# Mutating a nanobody against a cupin domain-containing protein

The target is a cupin domain-containing protein from Actinomycetes.

Target sequence: MTIVVEFPPGDPGTPPHRHPGPAFGYVLEGEMVFELEGEPPRVLRAGDVFWEPGGDVIHYQDGNHRDDVPVKYTVTMFCDPDKPMLTLVEEDELARRASRRVPA

Starting nanobody, numbered sequentially along its chain: EVQLQESGGGLVQAGGSLRLSCAASGRTLSIFVMGWFRQAPGKEREFVAEIYLSIPVTYYADSVKGRFTISRDNAKNTVYLQMNSLKPEDTAVYYCAAAGKDEGGYRYWGQGTQVTVSS

A model of the two together, with the target as the first chain:
Amino acid sequence: MTIVVEFPPGDPGTPPHRHPGPAFGYVLEGEMVFELEGEPPRVLRAGDVFWEPGGDVIHYQDGNHRDDVPVKYTVTMFCDPDKPMLTLVEEDELARRASRRVPA
Amino acid sequence: EVQLQESGGGLVQAGGSLRLSCAASGRTLSIFVMGWFRQAPGKEREFVAEIYLSIPVTYYADSVKGRFTISRDNAKNTVYLQMNSLKPEDTAVYYCAAAGKDEGGYRYWGQGTQVTVSS
């Protein structure tokens, strides 16, 4: 299934979360901060793509890099349609997983 | 147990609007997300929209983005689907669904409400 996500200027995006399956994204407008556990954060711009495996991998950042324009991107998820697209990661698990993050 | 009841379906002309409601009752404290799905005759059920109850996140199927809005009433266990600029292709039975933590998916489903969009 494919969804369209939009965050207004300055919006930090979704709190740290997981997806039930693989996802492919394409940035339509603006700039997105993209961070997966185990990789440094990156700034993605219109025309850039991203991939995330889902499952156990924590998606830390997906928010708007800019404070002056919105960001807009598509996400195509390869998962059971009867599953919610995300689940939040609890604070105690985030603390246990923090050393796996890679600084920019 | 969680019970879900949809209402607000009906017949409307193309270009019109309808507002669906889904009232949740029972053990609702474990629910973290609620959503709308739809099924047209002879087609598989498809995702329409979902709203997360503890964070300000909503998602929409590409086919309805910009026309439909999912929302909830903080004072009630009720979720809404505002459907604007309706098209004949939106004709379907609309289902409300809910998922609880650690349950692996949308486990609770309403009986459905018919939406018919005439041309």

Every structure here is computed, and the binding outcomes are judged from those models rather than measured.

1. Binder V57, in CDR2, only grazes target T14 and L86. What does V57H do? Prediction: The design underperforms badly in silico, and the starting nanobody remains the parent sequence. Histidine is larger and more polar than valine, but the model finds no reliable placement for this binder, so contacts cannot explain the loss.

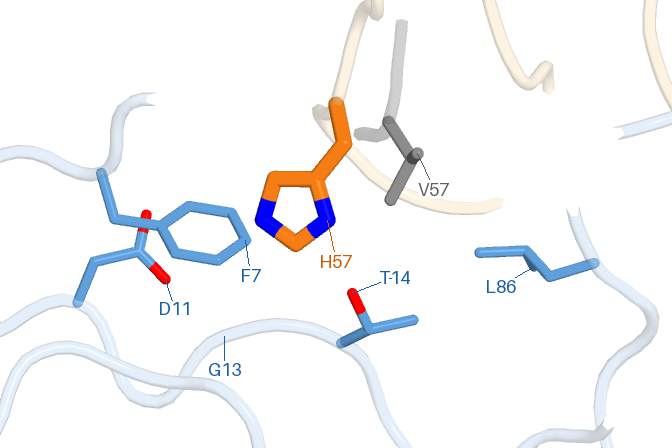
V57H near target F7, D11, G13, T14 and L86, with the old side chain gray, the new one orange and target residues blue. Each close-up shows one of several predicted models, with close polar atoms joined by dashes; the description keeps to bonds found in a majority of the models.

2. In CDR3, binder A99 rests against target P84. How does A99M fare? Prediction: Predicted binding is greatly reduced, and A99 stays. No dependable complex emerges. The space beside the proline ring may fit a methyl group but not a long methionine side chain.

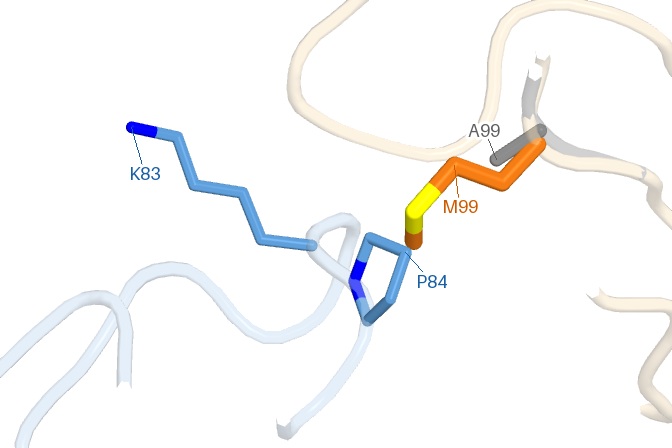
A99M laid onto the parent's pose, beside target K83 and P84.

3. Binder Y52, in CDR2, hydrogen-bonds to the backbone of target M85 and L86 and leans on L86, while G105 in CDR3 skims target D82, K83 and P84. What follows from Y52L/G105D? Prediction: The predicted effect is strongly negative, and the pair is discarded. The binding mode becomes uncertain. Leucine cannot form side-chain hydrogen bonds, which is a plausible cause, although this design alone cannot separate the two mutations.

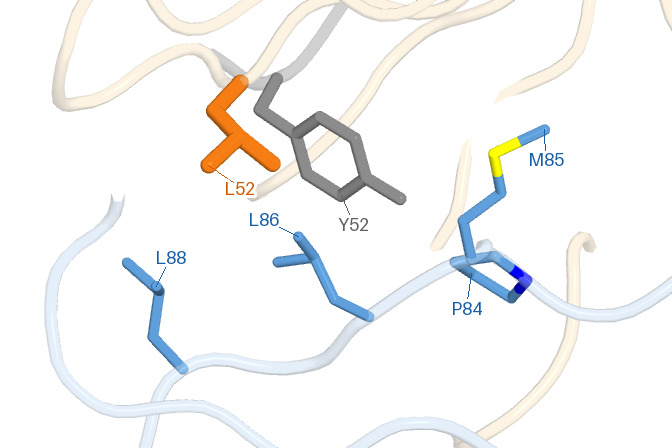
Y52L with target P84, M85, L86 and L88.

4. What if G105D is made by itself, at that glycine on the edge of target D82, K83 and P84? Prediction: Predicted binding is essentially unchanged, and the parent sequence stands. D105 touches the same residues just as lightly, and binder G104 gains a backbone hydrogen bond to target K83. Since the aspartate is tolerated, Y52L probably caused the previous loss.

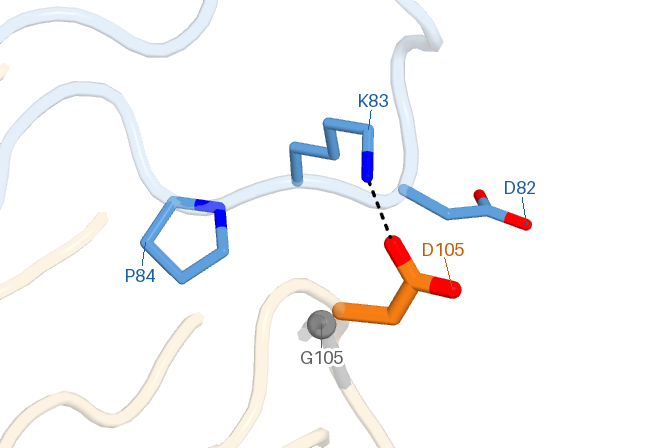
G105D beside target D82, K83 and P84.

5. Binder Y52 holds the backbone of target M85 and L86, and its CDR2 neighbor S54 brushes target L88. How does Y52T/S54G compare? Prediction: It falls far below the parent sequence in silico and is dropped. The model cannot settle on a pose. Threonine has a hydroxyl but is probably too short to reach where tyrosine does, and glycine may also loosen the loop.

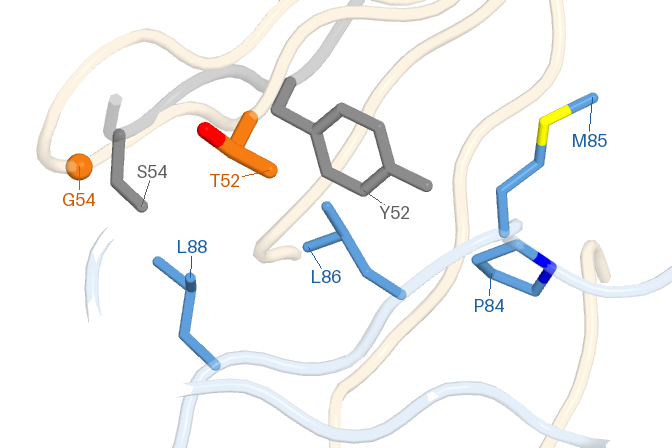
Y52T/S54G with target P84, M85, L86 and L88.

6. Binder G104, in CDR3, makes only glancing contact with target K83. What is the effect of G104D? Prediction: Predicted binding is improved, and this design becomes the parent sequence. D104 forms a salt bridge with target K83. The gain likely comes from offering the lysine a negative charge where there had been no side chain.

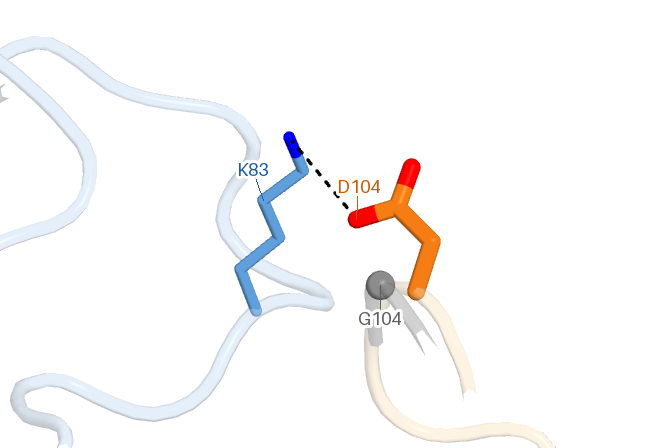
G104D beside target K83.

7. Binder V57 lies lightly against target T14 and L86, as binder G105 does against target D82, K83 and P84. With D104 in place, what does V57H/G105R do? Prediction: The design outperforms the parent sequence in silico, and both mutations are carried forward. H57 packs against target F7, D11 and G13 and hydrogen-bonds to D11. R105 forms a salt bridge with target D80 and lies along K83, despite their like charges. Binder Y59 gains a hydrogen bond to target T14, while binder A99 loses its packing with target P84 and binder D104 its bridge to K83. The new contacts presumably outweigh these losses. V57H did poorly alone, so its value seems to depend on the accompanying CDR3 residues.

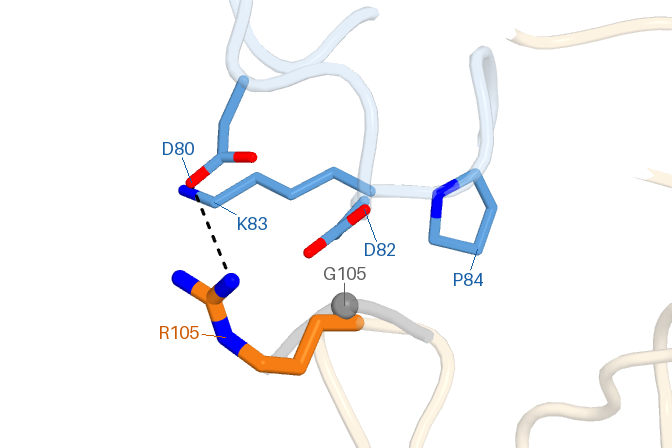
G105R among target D80, D82, K83 and P84.

8. Binder H57 now engages target F7, D11 and G13, whereas binder D104 only skirts target K83 and P84. How does H57L/D104S perform? Prediction: The predicted effect is large and negative, so neither mutation is kept. No trustworthy pose is found. Leucine cannot reproduce the hydrogen bond to target D11, and serine removes a negative charge near K83; either could matter.

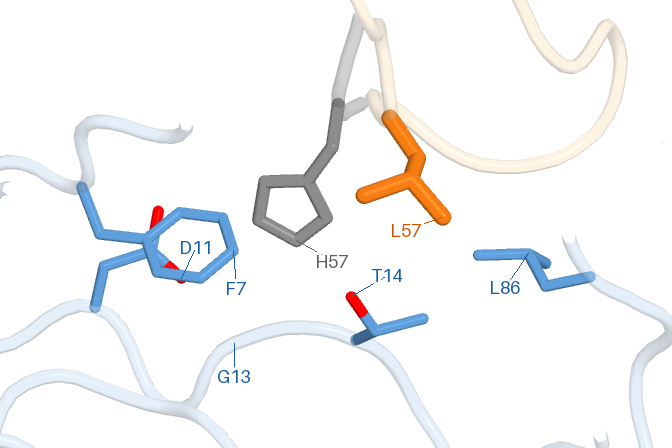
H57L laid onto the parent's pose, with target F7, D11, G13, T14 and L86.

9. In CDR2, binder E50 lies against target M85 and hydrogen-bonds to its backbone, and binder I55 contacts target P15. What comes of E50W/I55W? Prediction: Predicted binding drops sharply, leaving the parent sequence in place. The nanobody has no well-defined position on the target. Two bulky indole rings may crowd the interface, and the glutamate's hydrogen bond is probably lost as well.

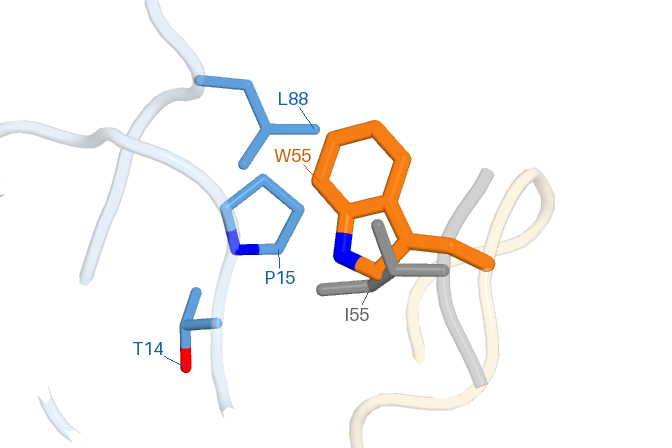
I55W laid onto the parent's pose, near target T14, P15 and L88.

10. Binder Y59, also in CDR2, touches target I3, M85 and L86 and hydrogen-bonds to T14, while binder Y52 bonds to the target backbone at M85 and L86. What about Y52W/Y59N? Prediction: This design underperforms by a wide margin in silico and is set aside. Its pose is unresolved. Tryptophan is aromatic but lacks tyrosine's hydroxyl and shape, and asparagine gives up a broad packing surface, so both are plausible causes.

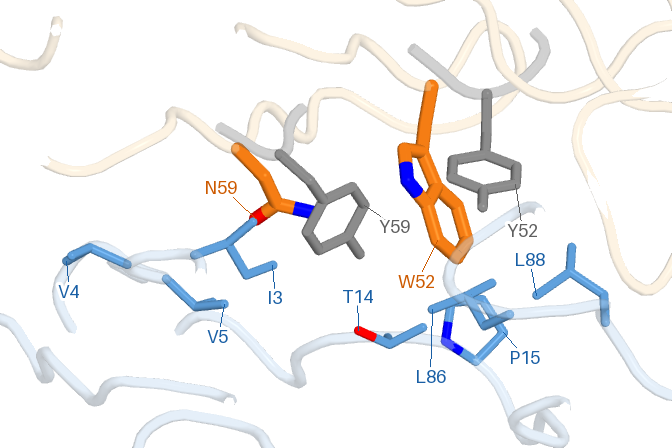
Y52W/Y59N with target I3, V5, T14, P15, L86 and L88.

11. Binder D104 remains in marginal contact with target K83 and P84. Does D104E change anything? Prediction: Predicted binding is reduced, and aspartate is retained. E104 carries the same charge on a longer side chain and makes the same faint contacts, which leave the decline unexplained.

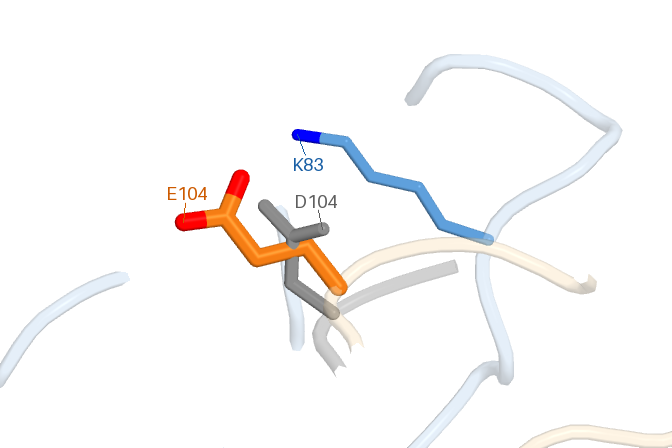
D104E beside target K83.

12. Binder Y106, in CDR3, shares a backbone-to-backbone hydrogen bond with target D82 and packs against K83 and P84. What does Y106F do? Prediction: The predicted effect is about neutral, and the parent sequence is kept. F106 preserves those contacts and also packs against target D82, while binder K101 gains a salt bridge to target E90. The hydroxyl appears dispensable, probably because the ring and backbone do the work.

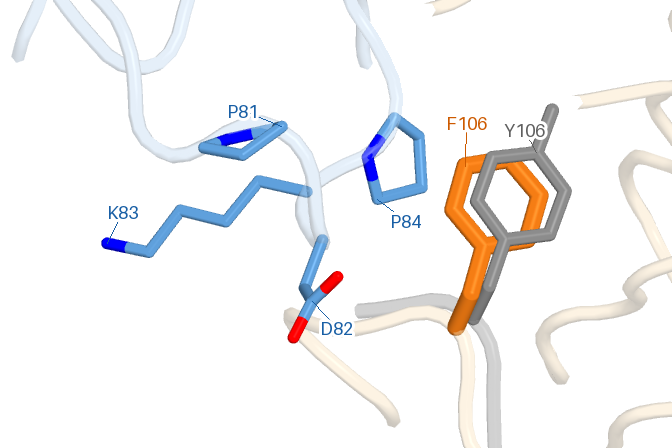
Y106F with target P81, D82, K83 and P84.

13. In CDR1, binder F32 sits against target P84 and T87. How does F32M fare? Prediction: It roughly matches the parent sequence in silico and is not adopted. M32 keeps only a light touch on target P84, suggesting that the phenylalanine's packing is not essential.

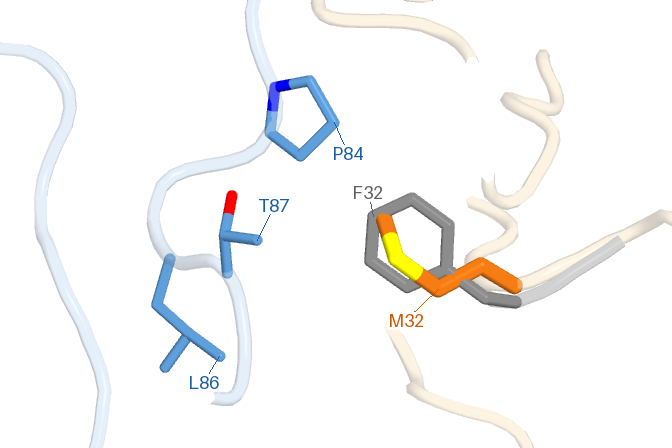
F32M near target P84, L86 and T87.

14. Binder F32 contacts target P84 and T87, and binder Y106 engages target D82, K83 and P84. What results from F32Y/Y106F? Prediction: The predicted effect is positive, making this the new parent sequence. Y32 packs against target T87, and F106 lies across target D82, K83 and P84 with its backbone bond intact. Because Y106F alone was neutral, the gain likely comes from F32Y or from the combination. No new hydrogen bond appears to account for it.

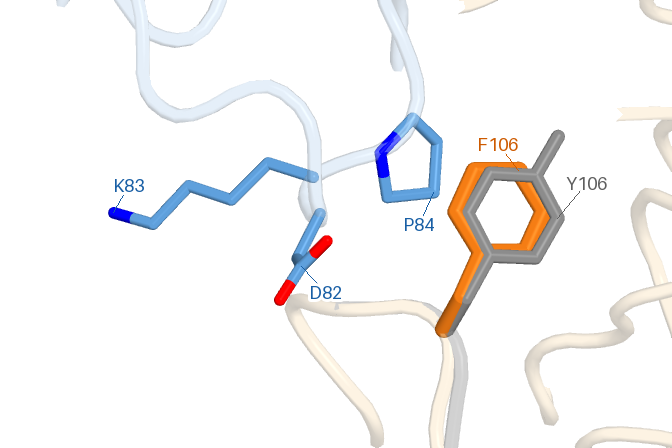
Y106F beside target D82, K83 and P84.

15. Binder Y59 hydrogen-bonds to target T14 and rests on M85 and L86, and binder F106 covers target D82 through P84. What is expected of Y59I/F106N? Prediction: Predicted binding is much reduced, and both rings stay. The model yields no convincing complex. Smaller side chains probably strip packing from both positions, though their shares of the loss are unknown.

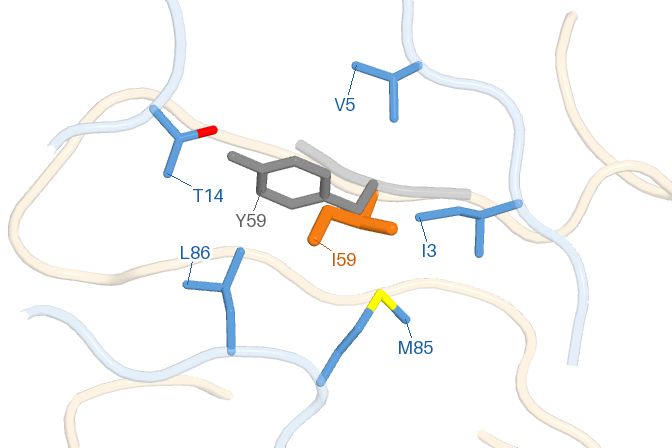
Y59I with target I3, V5, T14, M85 and L86.

16. Binder S54 scarcely reaches target L88, while binder Y59 bonds to target T14 and contacts M85 and L86. How does S54L/Y59F compare? Prediction: It underperforms heavily in silico and is not carried forward. L54 makes no consistent target contact, and F59 packs against target I3, V5, M85 and L86 without the bond to T14. Binder H57 gives up its bond to target D11 and its packing on G13, instead touching and bonding to T14. Binder D62 loses packing against target T2, and binder D104 regains its bridge to target K83. Removing the tyrosine hydroxyl may upset the polar contacts of CDR2, but S54L could also be responsible.

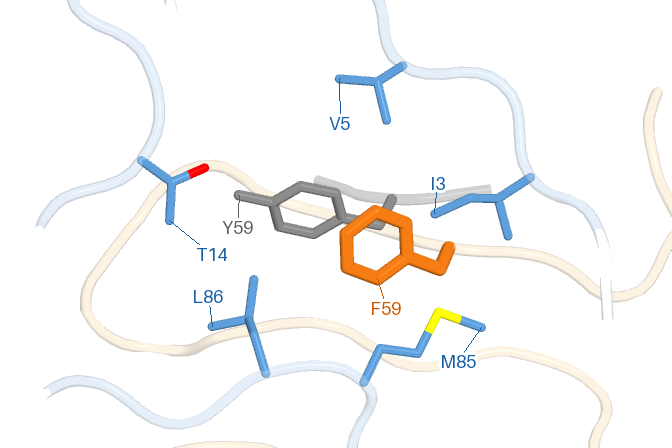
Y59F with target I3, V5, T14, M85 and L86.

The best overall is design 14, which carries F32Y/V57H/G104D/G105R/Y106F. It far outperforms the starting nanobody in silico and has a well-defined modelled interface.

Final sequence: EVQLQESGGGLVQAGGSLRLSCAASGRTLSIYVMGWFRQAPGKEREFVAEIYLSIPHTYYADSVKGRFTISRDNAKNTVYLQMNSLKPEDTAVYYCAAAGKDEDRFRYWGQGTQVTVSS

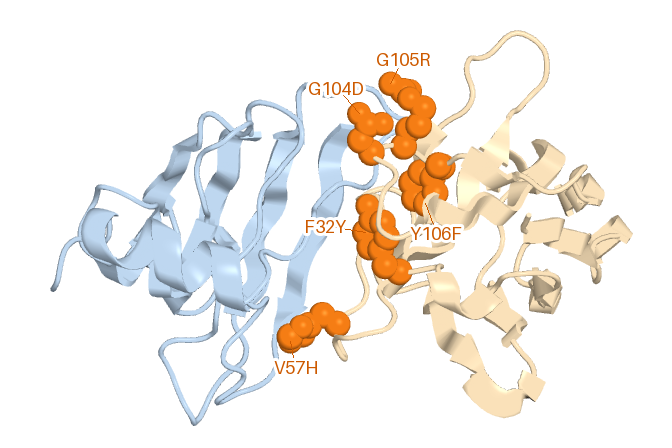
The final complex, with the target pale blue, the binder pale orange and side chains that differ from the start as orange spheres.

The predictions favor a binder that grips the target loop from D80 to L88. Binder E50 and Y52 hydrogen-bond to its backbone, and Y59 packs against it while bonding to target T14. An aromatic ring at binder position 106 covers target D82 through P84, and tyrosine at binder position 32 meets target T87. The framework contributes too, although it was never mutated: R45 pairs with target D82, and binder F47, Y60, D62 and K65 contact the target's first strand.

Around this core, the models favor aspartate at binder position 104, near target K83. On that background they favor histidine at 57 together with arginine at 105, which reach target D11 and D80 respectively.

They disfavor methionine at binder position 99, glutamate at 104, paired tryptophans at 50 and 55, and V57H on its own. Every design that replaced binder Y52 or Y59 also had far weaker predicted binding. Each of those carried a second mutation, but keeping both tyrosines is the choice the predictions best support.